The target was the bacterial GDP-mannose-dependent alpha-(1-6)-phosphatidylinositol monomannoside mannosyltransferase.

Target sequence: MNFEIKGLDFIINALGKLKSRKYSFRLLVAGKGNTSKYTRLAQQTGVAENIIFTGKLDKRNLIRHYLASDIYIMLSAFDTFGMVVLEAMAAGLPVIISSNVGAKDLVRENENGFVIADTSNTEIVADKIERLLDKNTHWRMSRAASATASQNTWDHVVEKYVQIYREVLQNKQKN

Starting minibinder, the first template: MTLQEEIHEVAEEIADEYDGEDRERFRAVLEAIRAGRLSMGELVQVGREISGREGELQIRVAPR

Folding the sequences together gives this model.
């Protein structure tokens, strides 16, 4: 796994700002990979004690972690439509994702999550996480995320793409 | 099995790990969600209260 593609450095830097603002948090990083670079970065930013690397999780253990979490964050530089974003939303998590993630189409700004266009802007990332510290905001957005996931199951998403593809083929016959 | 059904099964396993009033609270919210009266947002909130983590944000980064 390459944590640089997932934007972990941007997340750690943003958490450093949240800690300087006196907020309490824990970051749970799922997946396997070389963590030494990010452990050093976390030490430099003062958040090493706030980060837990879980290693690779199977789907059921991942769901357990979602149900123990408050926010899902993914600041990937490139990604296809991500099933994991839909899974996190189904577990009631508001999401913070980069604009380069295919699942951004599920996100309605300030309703069920946030889309970050410039993930290197540490202040913007920290501000969006901070918005979700408000209990009423979090509760409202958690409900909206769950509702979005109920309307957009993976089978429904696939079915929509198959239907669109059929319509394109029918229109090509008229060229 | 649907994603929603799988989440509910895992939530039931979590409920079994609680005792007494905490278990009763967690299951009551889960039953209300199954009946369409509440959302997963309420389950997330109850879990925070039971675990005593109100005021500490648990942030999840992309899994494998």
């Amino acid at each position: 796994m390459n944590f640089e593609i997932k934007g972990l450095d941007f997340i750690i830097n943003a958490l450093g700002k949240l800690k300087s603002r006196k907020y309490s948090f824990r970051l749970l990083v799922a997946g396997k990979g070389n963590t030494s670079k990010y452990t050093r970065l976390a030490q430099q930013t003062g958040v090493a004690e706030n980060i837990i690397f879980t290693g690779k999780l199977d789907k059921r253990n991942l769901i357990r972690h979602y149900l123990a979490s408050d926010i899902y964050i993914m600041l990937s530089a490139f990604d296809t439509f991500g099933m994991v974003v839909l899974e996190a939303m189904a577990a009631g998590l508001p999401v913070i994702i980069s604009s380069n993630v295919g699942a951004k189409d599920l996100v309605r700004e300030n309703e069920n999550g946030f889309v970050i266009a410039d993930t290197s802007n540490t202040e913007i990332v920290a501000d969006k996480i901070e918005r979700l510290l408000d209990k009423n905001t979090h509760w409202r957005m958690s409900r909206a995320a769950s509702a979005t996931a109920s309307q957009n199951t993976w089978d429904h998403v696939v079915e929509k793409y198959v239907q669109i593809y059929r319509e394109v083929l029918q229109n090509k016959q008229k060229n | 099995m649907t994603l929603q059904e799988e989440i509910h099964e895992v939530a039931e396993e979590i409920a079994d790990e609680y005792d007494g009033e905490d278990r009763e609270r967690f299951r009551a919210v889960l039953e209300a969600i199954r009946a369409g009266r509440l959302s997963m947002g309420e389950l997330v909130q109850v879990g925070r209260e039971i675990s005593g983590r109100e005021g500490e944000l648990q942030i999840r980064v992309a899994p494998r």

All structures and binding outcomes described here were computed, and none was measured.

## Variant 1: Leu57Gln

Leu57, in the binder's strand, lay against target Phe25, Asp70, Ile71 and Leu133 and made backbone hydrogen bonds with Ser24 and Arg26. Predicted affinity was lower with glutamine. The backbone bonds survived, but only Leu133 remained in side-chain contact, suggesting that a polar amide suited this largely hydrophobic site poorly.

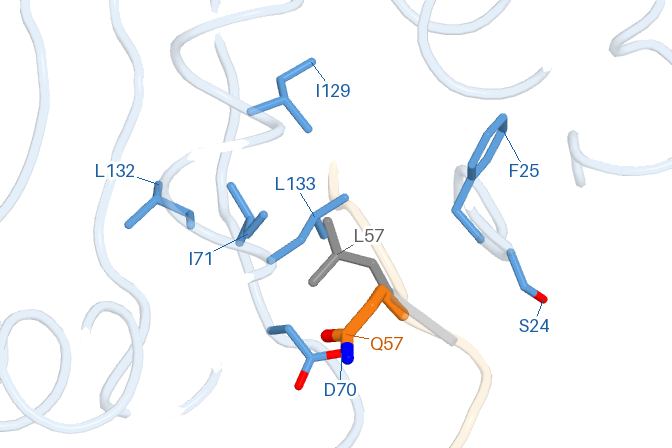
Leu57Gln near target Phe25, Ile71 and Leu133, with the old side chain gray, the new one orange and target residues blue. Each close-up shows one of several predicted models, with close polar atoms joined by dashes; some don't hold up in repeat predictions, and the text doesn't count them.

## Variant 2: Gln58Pro

Binder Gln58, also in the strand, touched target Ser69 and paired its backbone with Asp70 and Ile71. The swap decreased predicted affinity. Proline touched Ser69 and Asp70 but lost the bond to Ile71, probably because it has no backbone NH to donate to a neighboring strand.

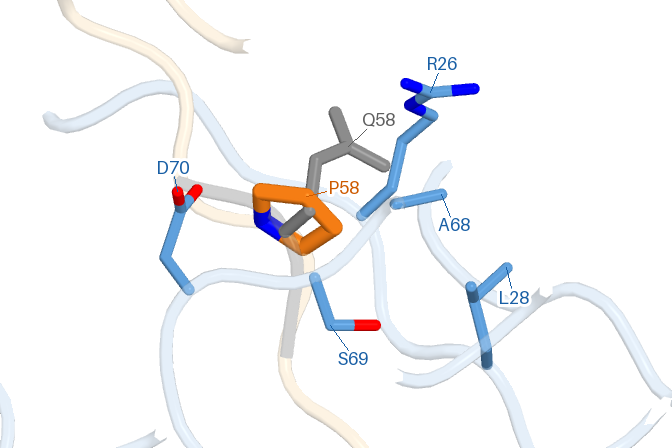
Gln58Pro beside target Ala68, Ser69 and Asp70.

## Variant 3: Glu13Met

Glu13, on the binder's first helix, formed a salt bridge with target Arg60. Methionine was predicted to be damaging. It still rested against the arginine, but a neutral side chain apparently could not make up for the lost charge pairing.

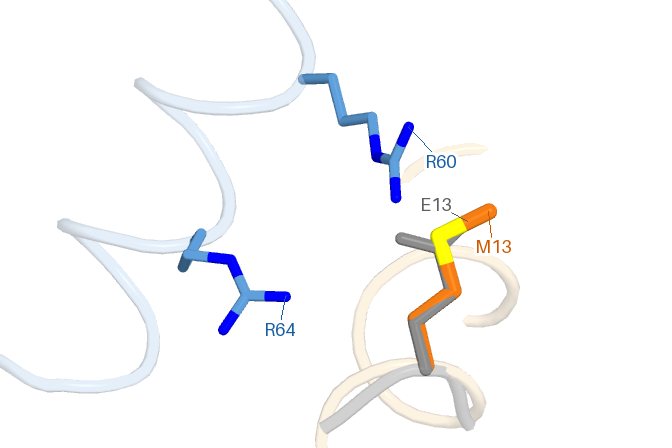
Glu13Met with target Arg60 and Arg64.

## Variant 4: Val61Met

The binder's strand residue Val61 contacted target Ile11 and Val29 and bonded to the Leu28 backbone. Predicted affinity was essentially unchanged, and the template kept valine. Methionine reached target Lys6 and Leu8 and added a backbone bond to Ala30, but left Val29. The site seemed to accept a longer hydrophobic side chain without rewarding it.

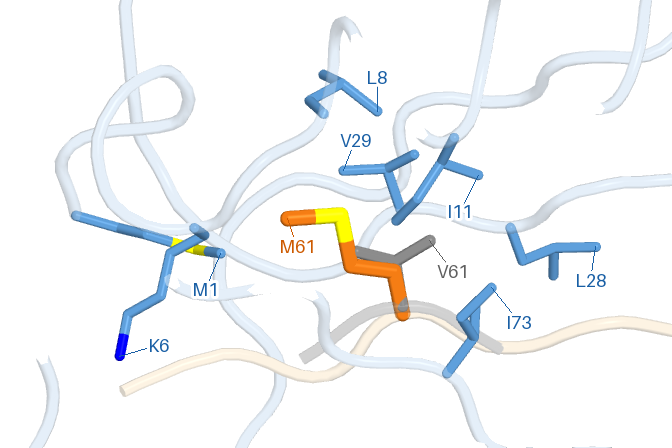
Val61Met among target Lys6, Leu8, Ile11 and Val29.

## Variant 5: Val44Leu

Val44, on the binder's third helix, only grazed the target around Ala91 and Gly92. Leucine increased predicted affinity, and this variant became the template. The longer side chain settled against target Leu67 and Gly92, probably filling space that valine could not reach. Binder Met40 also gained target Ser146, while binder Val10 lost contact with target Leu67.

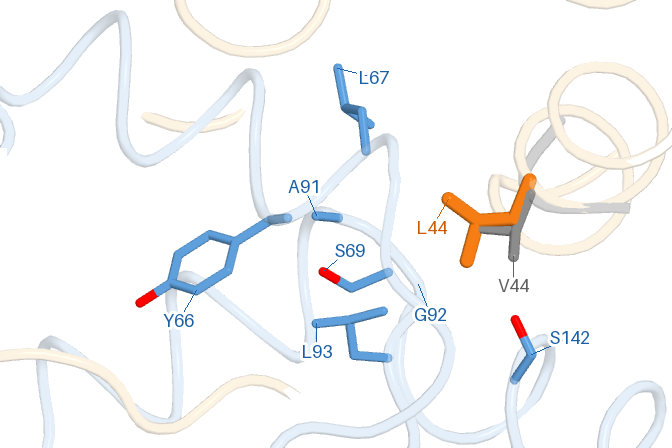
Val44Leu near target Leu67, Ala91 and Gly92.

## Variant 6: Val10Ile

Binder Val10, in the first helix, sat against target Arg60, Ile63 and Arg64. The swap was predicted to be tolerated but was not carried forward. Isoleucine touched the same residues, so its extra carbon appeared to add little.

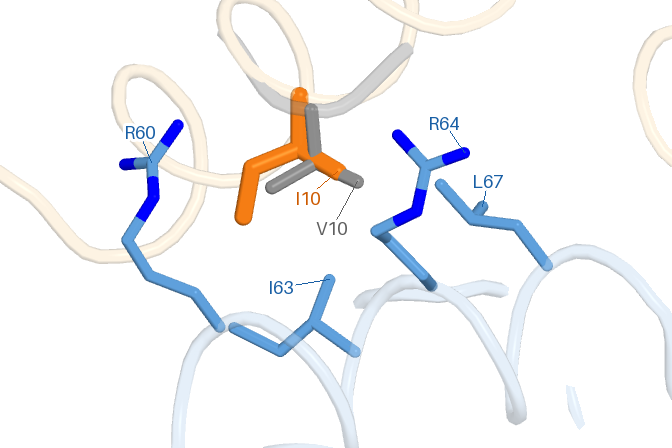
Val10Ile with target Arg60, Ile63 and Arg64.

## Variant 7: Gly41Val and Glu42Asp

In the binder's third helix, Gly41 made only marginal contact with target Ser142, while Glu42 leaned on target Trp139 and hydrogen-bonded to it. Predicted affinity was higher, and both swaps entered the template. Val41 met target Trp139, Ser142 and Arg143, whereas the shorter Asp42 lost the hydrogen bond and most of its contact. Valine's added nonpolar surface was a plausible cause, although neither swap was tested alone.

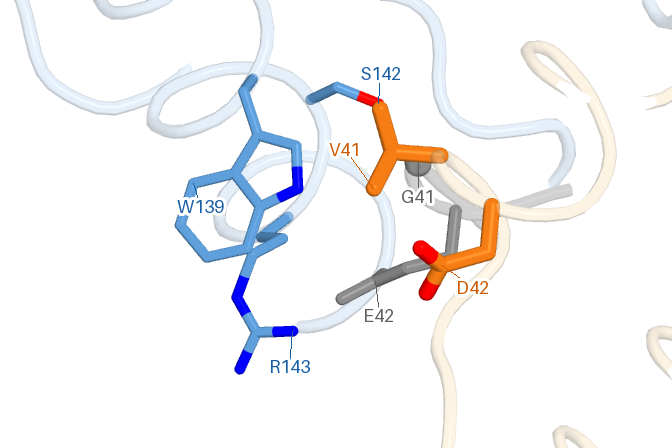
Gly41Val and Glu42Asp beside target Trp139, Ser142 and Arg143.

## Variant 8: Glu17Arg and Ala62Glu

Binder Glu17, in the first helix, formed a salt bridge with target Arg64, and the strand's Ala62 lightly brushed target Tyr72, Ile73, Met74 and Val84. Together the swaps lowered predicted affinity. Arg17 put a positive charge beside the target arginine, and Glu62 pressed a carboxylate against Tyr72, Met74 and Val84. Charge repulsion, an acid in nonpolar surroundings, or both could have been responsible.

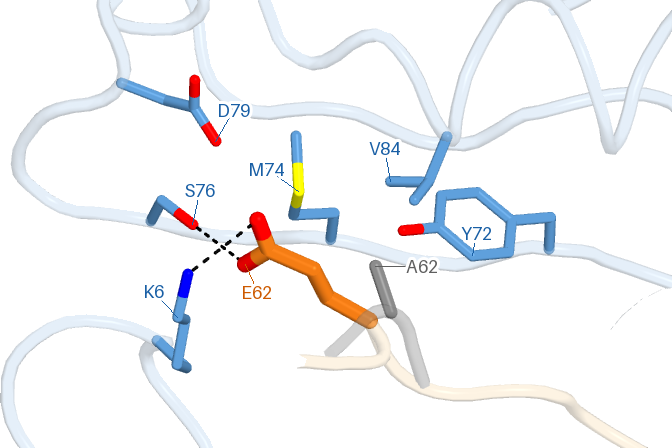
Ala62Glu near target Tyr72, Met74 and Val84.

## Variant 9: Gln4Leu

Gln4, early in the binder's first helix, skimmed target Ala90, Ala149, Ser150 and Thr153. Predicted affinity held steady, and the template was retained. Leucine made only faint contact with Ala90 and Ser150, so the position was probably too peripheral for hydrophobicity to help.

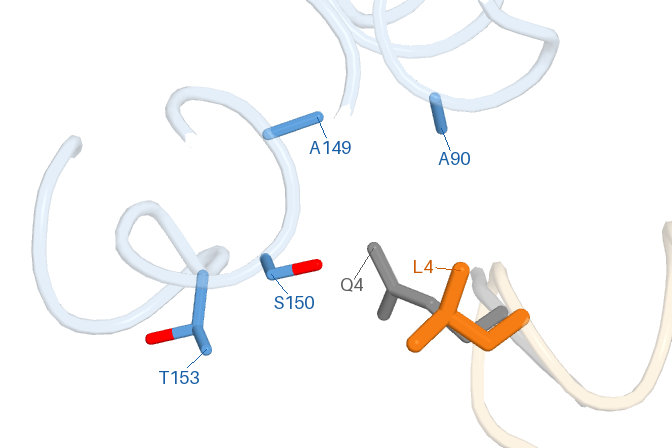
Gln4Leu near target Ala90, Ser150 and Thr153.

## Variant 10: Arg64Val

The binder's terminal Arg64 had only slight contact with target Met1, Phe78 and Asp79. Valine was predicted to be tolerated, though it was not adopted. It touched target Lys6, and the loosely engaged arginine had apparently offered little to lose.

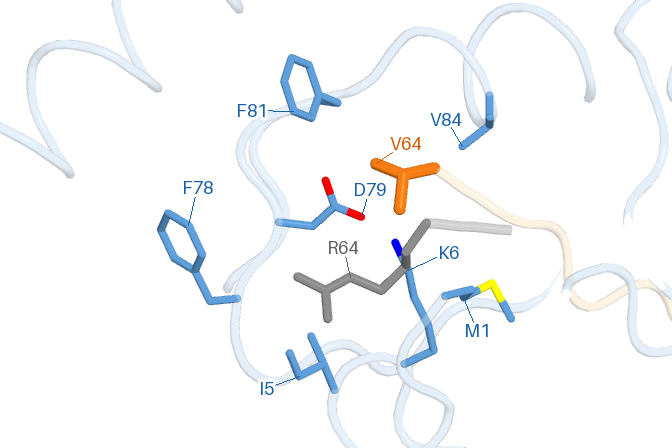
Arg64Val with target Met1, Lys6, Phe78 and Asp79.

## Variant 11: Leu44Tyr

Binder Leu44 rested on target Leu67 and Gly92. With tyrosine, predicted affinity decreased sharply. The complex could not be modelled reliably, so no new contacts could be assigned. A space that favored leucine over valine may have been too tight for a rigid ring bearing a hydroxyl.

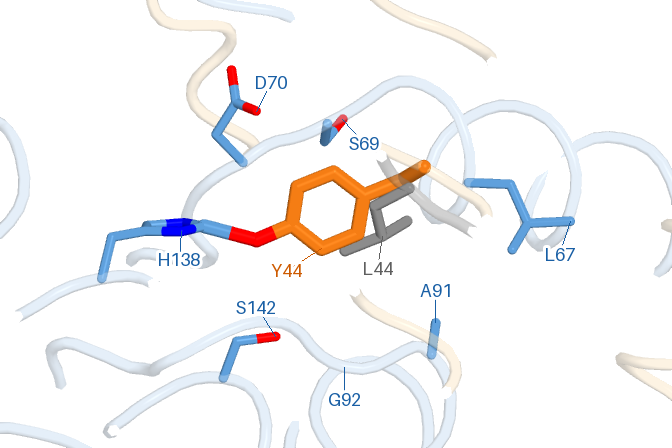
Leu44Tyr near target Leu67, Ala91 and Gly92.

## Variant 12: Ile59Glu

Ile59, in the middle of the binder's strand, nestled against target Leu27, Ile71 and Ile73, with backbone bonds to Arg26 and Leu28. The swap was predicted to be severely damaging. Glutamate kept the backbone bonds, but its side chain touched only Ile73, and neighboring binder Arg60 lost contact with target Leu28. Burying a charge among hydrophobic residues was the likely cost.

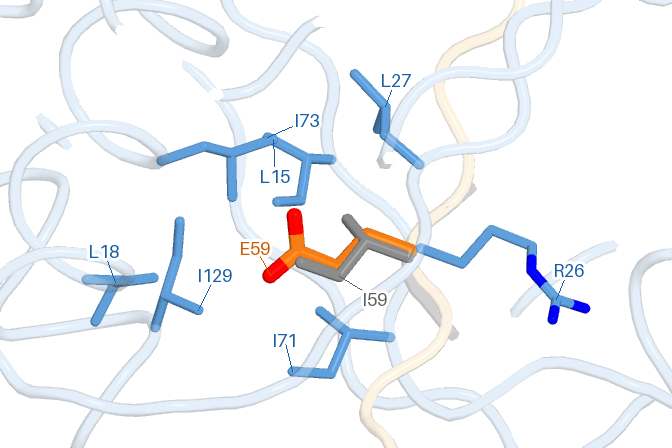
Ile59Glu among target Leu27, Ile71 and Ile73.

## Variant 13: Glu9Leu and Arg48Lys

Binder Glu9, in the first helix, formed a salt bridge with target Arg60, as did the third helix's Arg48 with target Asp70. Predicted affinity stayed about level, and neither swap was kept. Leu9 had no lasting contact, while Lys48 preserved the pairing with Asp70. The Glu9 bridge may have been dispensable, although a compensating effect of lysine could not be excluded.

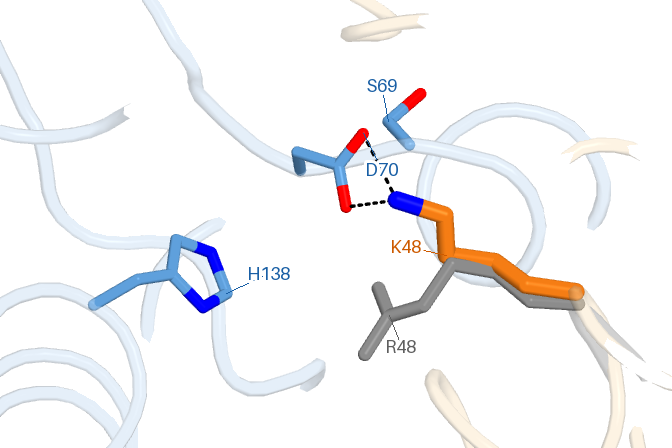
Arg48Lys beside target Ser69, Asp70 and His138.

## Variant 14: Glu6Trp

Glu6, on the binder's first helix, lay along target Lys59 and formed a salt bridge with it. Predicted affinity was lower for the tryptophan variant. The ring spread over target Lys59, Arg60 and Ile63, but the broader contact apparently did not repay the loss of charge complementarity on this basic surface.

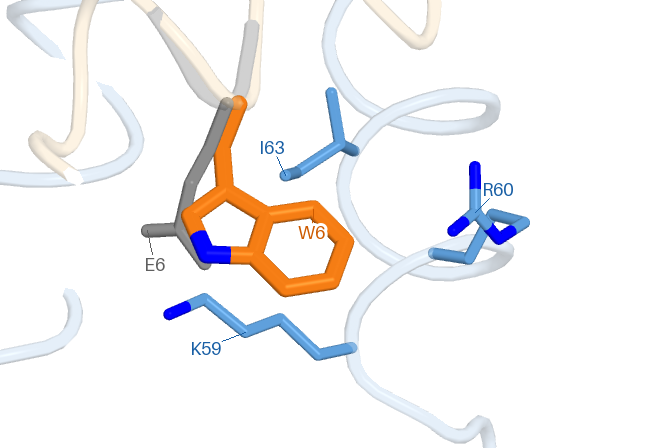
Glu6Trp with target Lys59, Arg60 and Ile63.

## Variant 15: Leu3Gln and Arg64Trp

Near the binder's N-terminus, Leu3 contacted target Leu86, Glu87 and Ala90; at its other end, Arg64 grazed target Met1, Phe78 and Asp79. The pair of swaps decreased predicted affinity. Gln3 retained only weak contacts, while Trp64 met target Val84. Losing leucine's hydrophobic fit was a reasonable explanation, but the tryptophan could also have contributed.

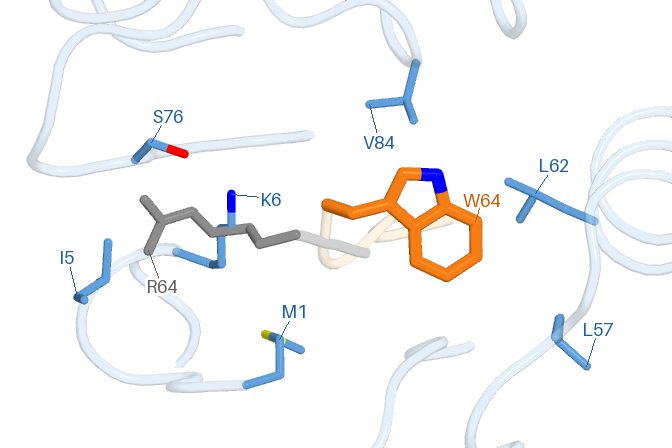
Arg64Trp near target Met1, Lys6 and Val84.

## Variant 16: Val10Asp

In the current template, binder Val10 touched target Ile63 and Arg64. Predicted affinity was far lower with aspartate, and no dependable binding pose emerged. Since isoleucine had been tolerated, the position probably needed a nonpolar side chain against Ile63, despite the target arginines nearby.

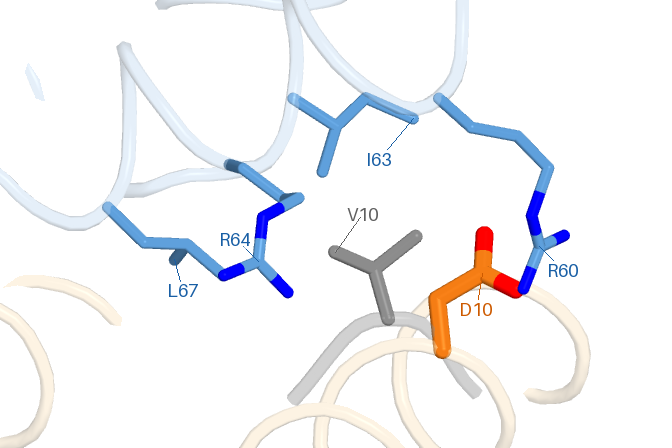
Val10Asp, overlaid on the template's pose, with target Arg60, Ile63, Arg64 and Leu67.

## Variant 17: Arg60Val

The binder's strand residue Arg60 contacted target Leu28, His65, Tyr66 and Tyr72, hydrogen-bonded to His65, and paired its backbone with Ile71 and Ile73. Valine was predicted to be advantageous and joined the template. It gave up the His65 bonds but kept the backbone pairing and touched Tyr66, Ser69 and Tyr72, while binder Gln58 gained a bond to the target's Ala68 backbone. A compact, strand-favoring residue may have suited these aromatic surroundings better than a long, charged one.

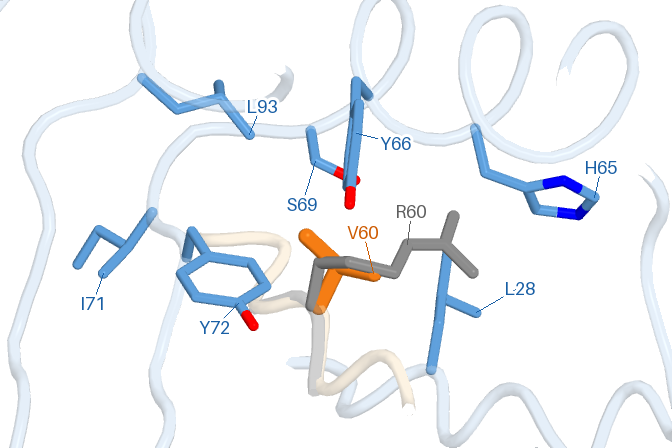
Arg60Val among target Leu28, His65, Tyr66 and Tyr72.

## Variant 18: Gly47Tyr and Pro63Asp

Gly47, in the binder's third helix, had no persistent target contact, and Pro63, at the end of the strand, touched target Ala30 and Gly31. Predicted affinity increased, and the template took on both swaps. Tyr47 covered target Leu67 and Ala68. Asp63 contacted target Met1, formed a salt bridge with Lys6 and gained a backbone bond to Ala30, plausibly through the NH that proline lacked. Either swap, or both, could have produced the gain.

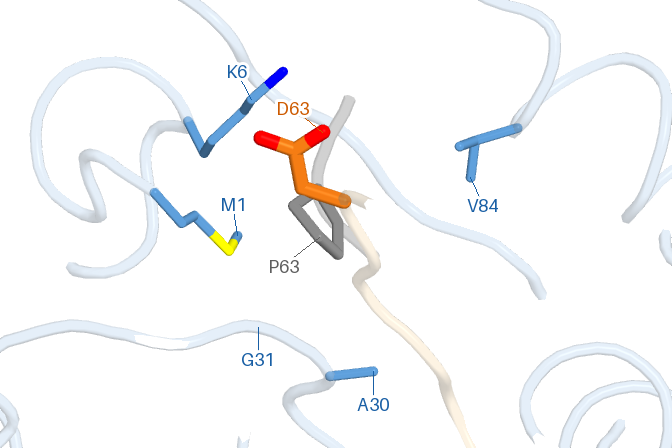
Pro63Asp beside target Met1, Lys6 and Ala30.

## Variant 19: Val61Leu

Binder Val61 now touched target Ile11, Val29 and Ile73, with backbone bonds to Leu28 and Ala30. Leucine left predicted affinity much the same and was not adopted. It reached target Met1, Lys6, Leu8 and Met74 but left Val29, and binder Val60 lost target Tyr72. As with methionine, extra bulk seemed to trade contacts without a net benefit.

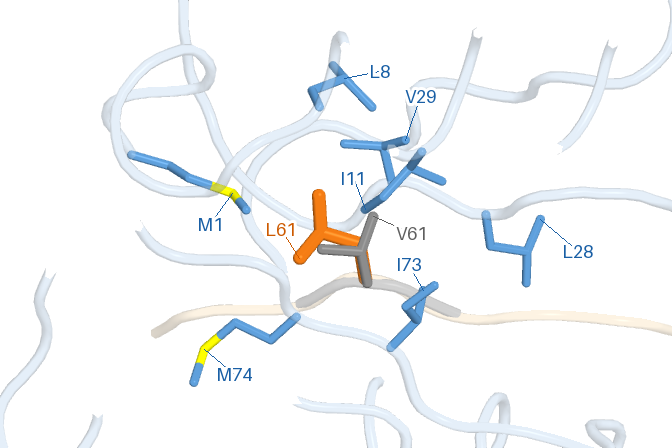
Val61Leu among target Leu8, Ile11, Val29 and Ile73.

## Final design and target preferences

Variant 18 was the best overall, carrying Gly41Val, Glu42Asp, Val44Leu, Gly47Tyr, Arg60Val and Pro63Asp. Its interface was modelled with confidence, and its predicted affinity was far higher than that of the starting design.

Final sequence: MTLQEEIHEVAEEIADEYDGEDRERFRAVLEAIRAGRLSMVDLLQVYREISGREGELQIVVADR

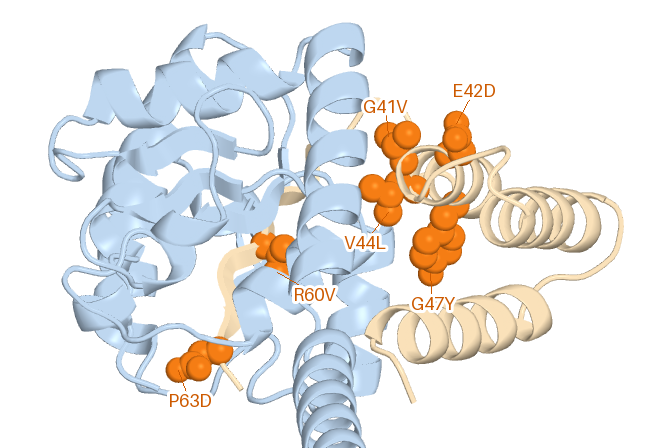
The final complex, with the target pale blue, the binder pale orange and side chains that differ from the start shown as orange spheres.

The predictions favored a binder strand, residues 57 to 63, hydrogen-bonded between target segments Ser24 to Ala30 and Asp70 to Ile73. They favored hydrophobic side chains along it: leucine at 57, isoleucine at 59 and valine at 60, with valine, leucine or methionine about equal at 61. Aspartate at 63, facing target Lys6, belonged to a favorable pair of swaps.

On the binder's first helix, the predictions favored glutamate at 6 and 13, opposite target Lys59 and Arg60, and valine or isoleucine at 10. Keeping Leu3 and Glu17 also looked prudent, on evidence from paired swaps only. On the third helix, leucine fitted best of the residues tried at 44, and Val41 and Tyr47 each added contact in variants with higher predicted affinity. Binder positions 4 and 9 appeared more forgiving.

The predictions most strongly disfavored an acid at binder position 10 or 59 and tyrosine at 44. They also argued against glutamine at 57, proline at 58, and exchanging the salt bridges at 6 and 13 for nonpolar bulk.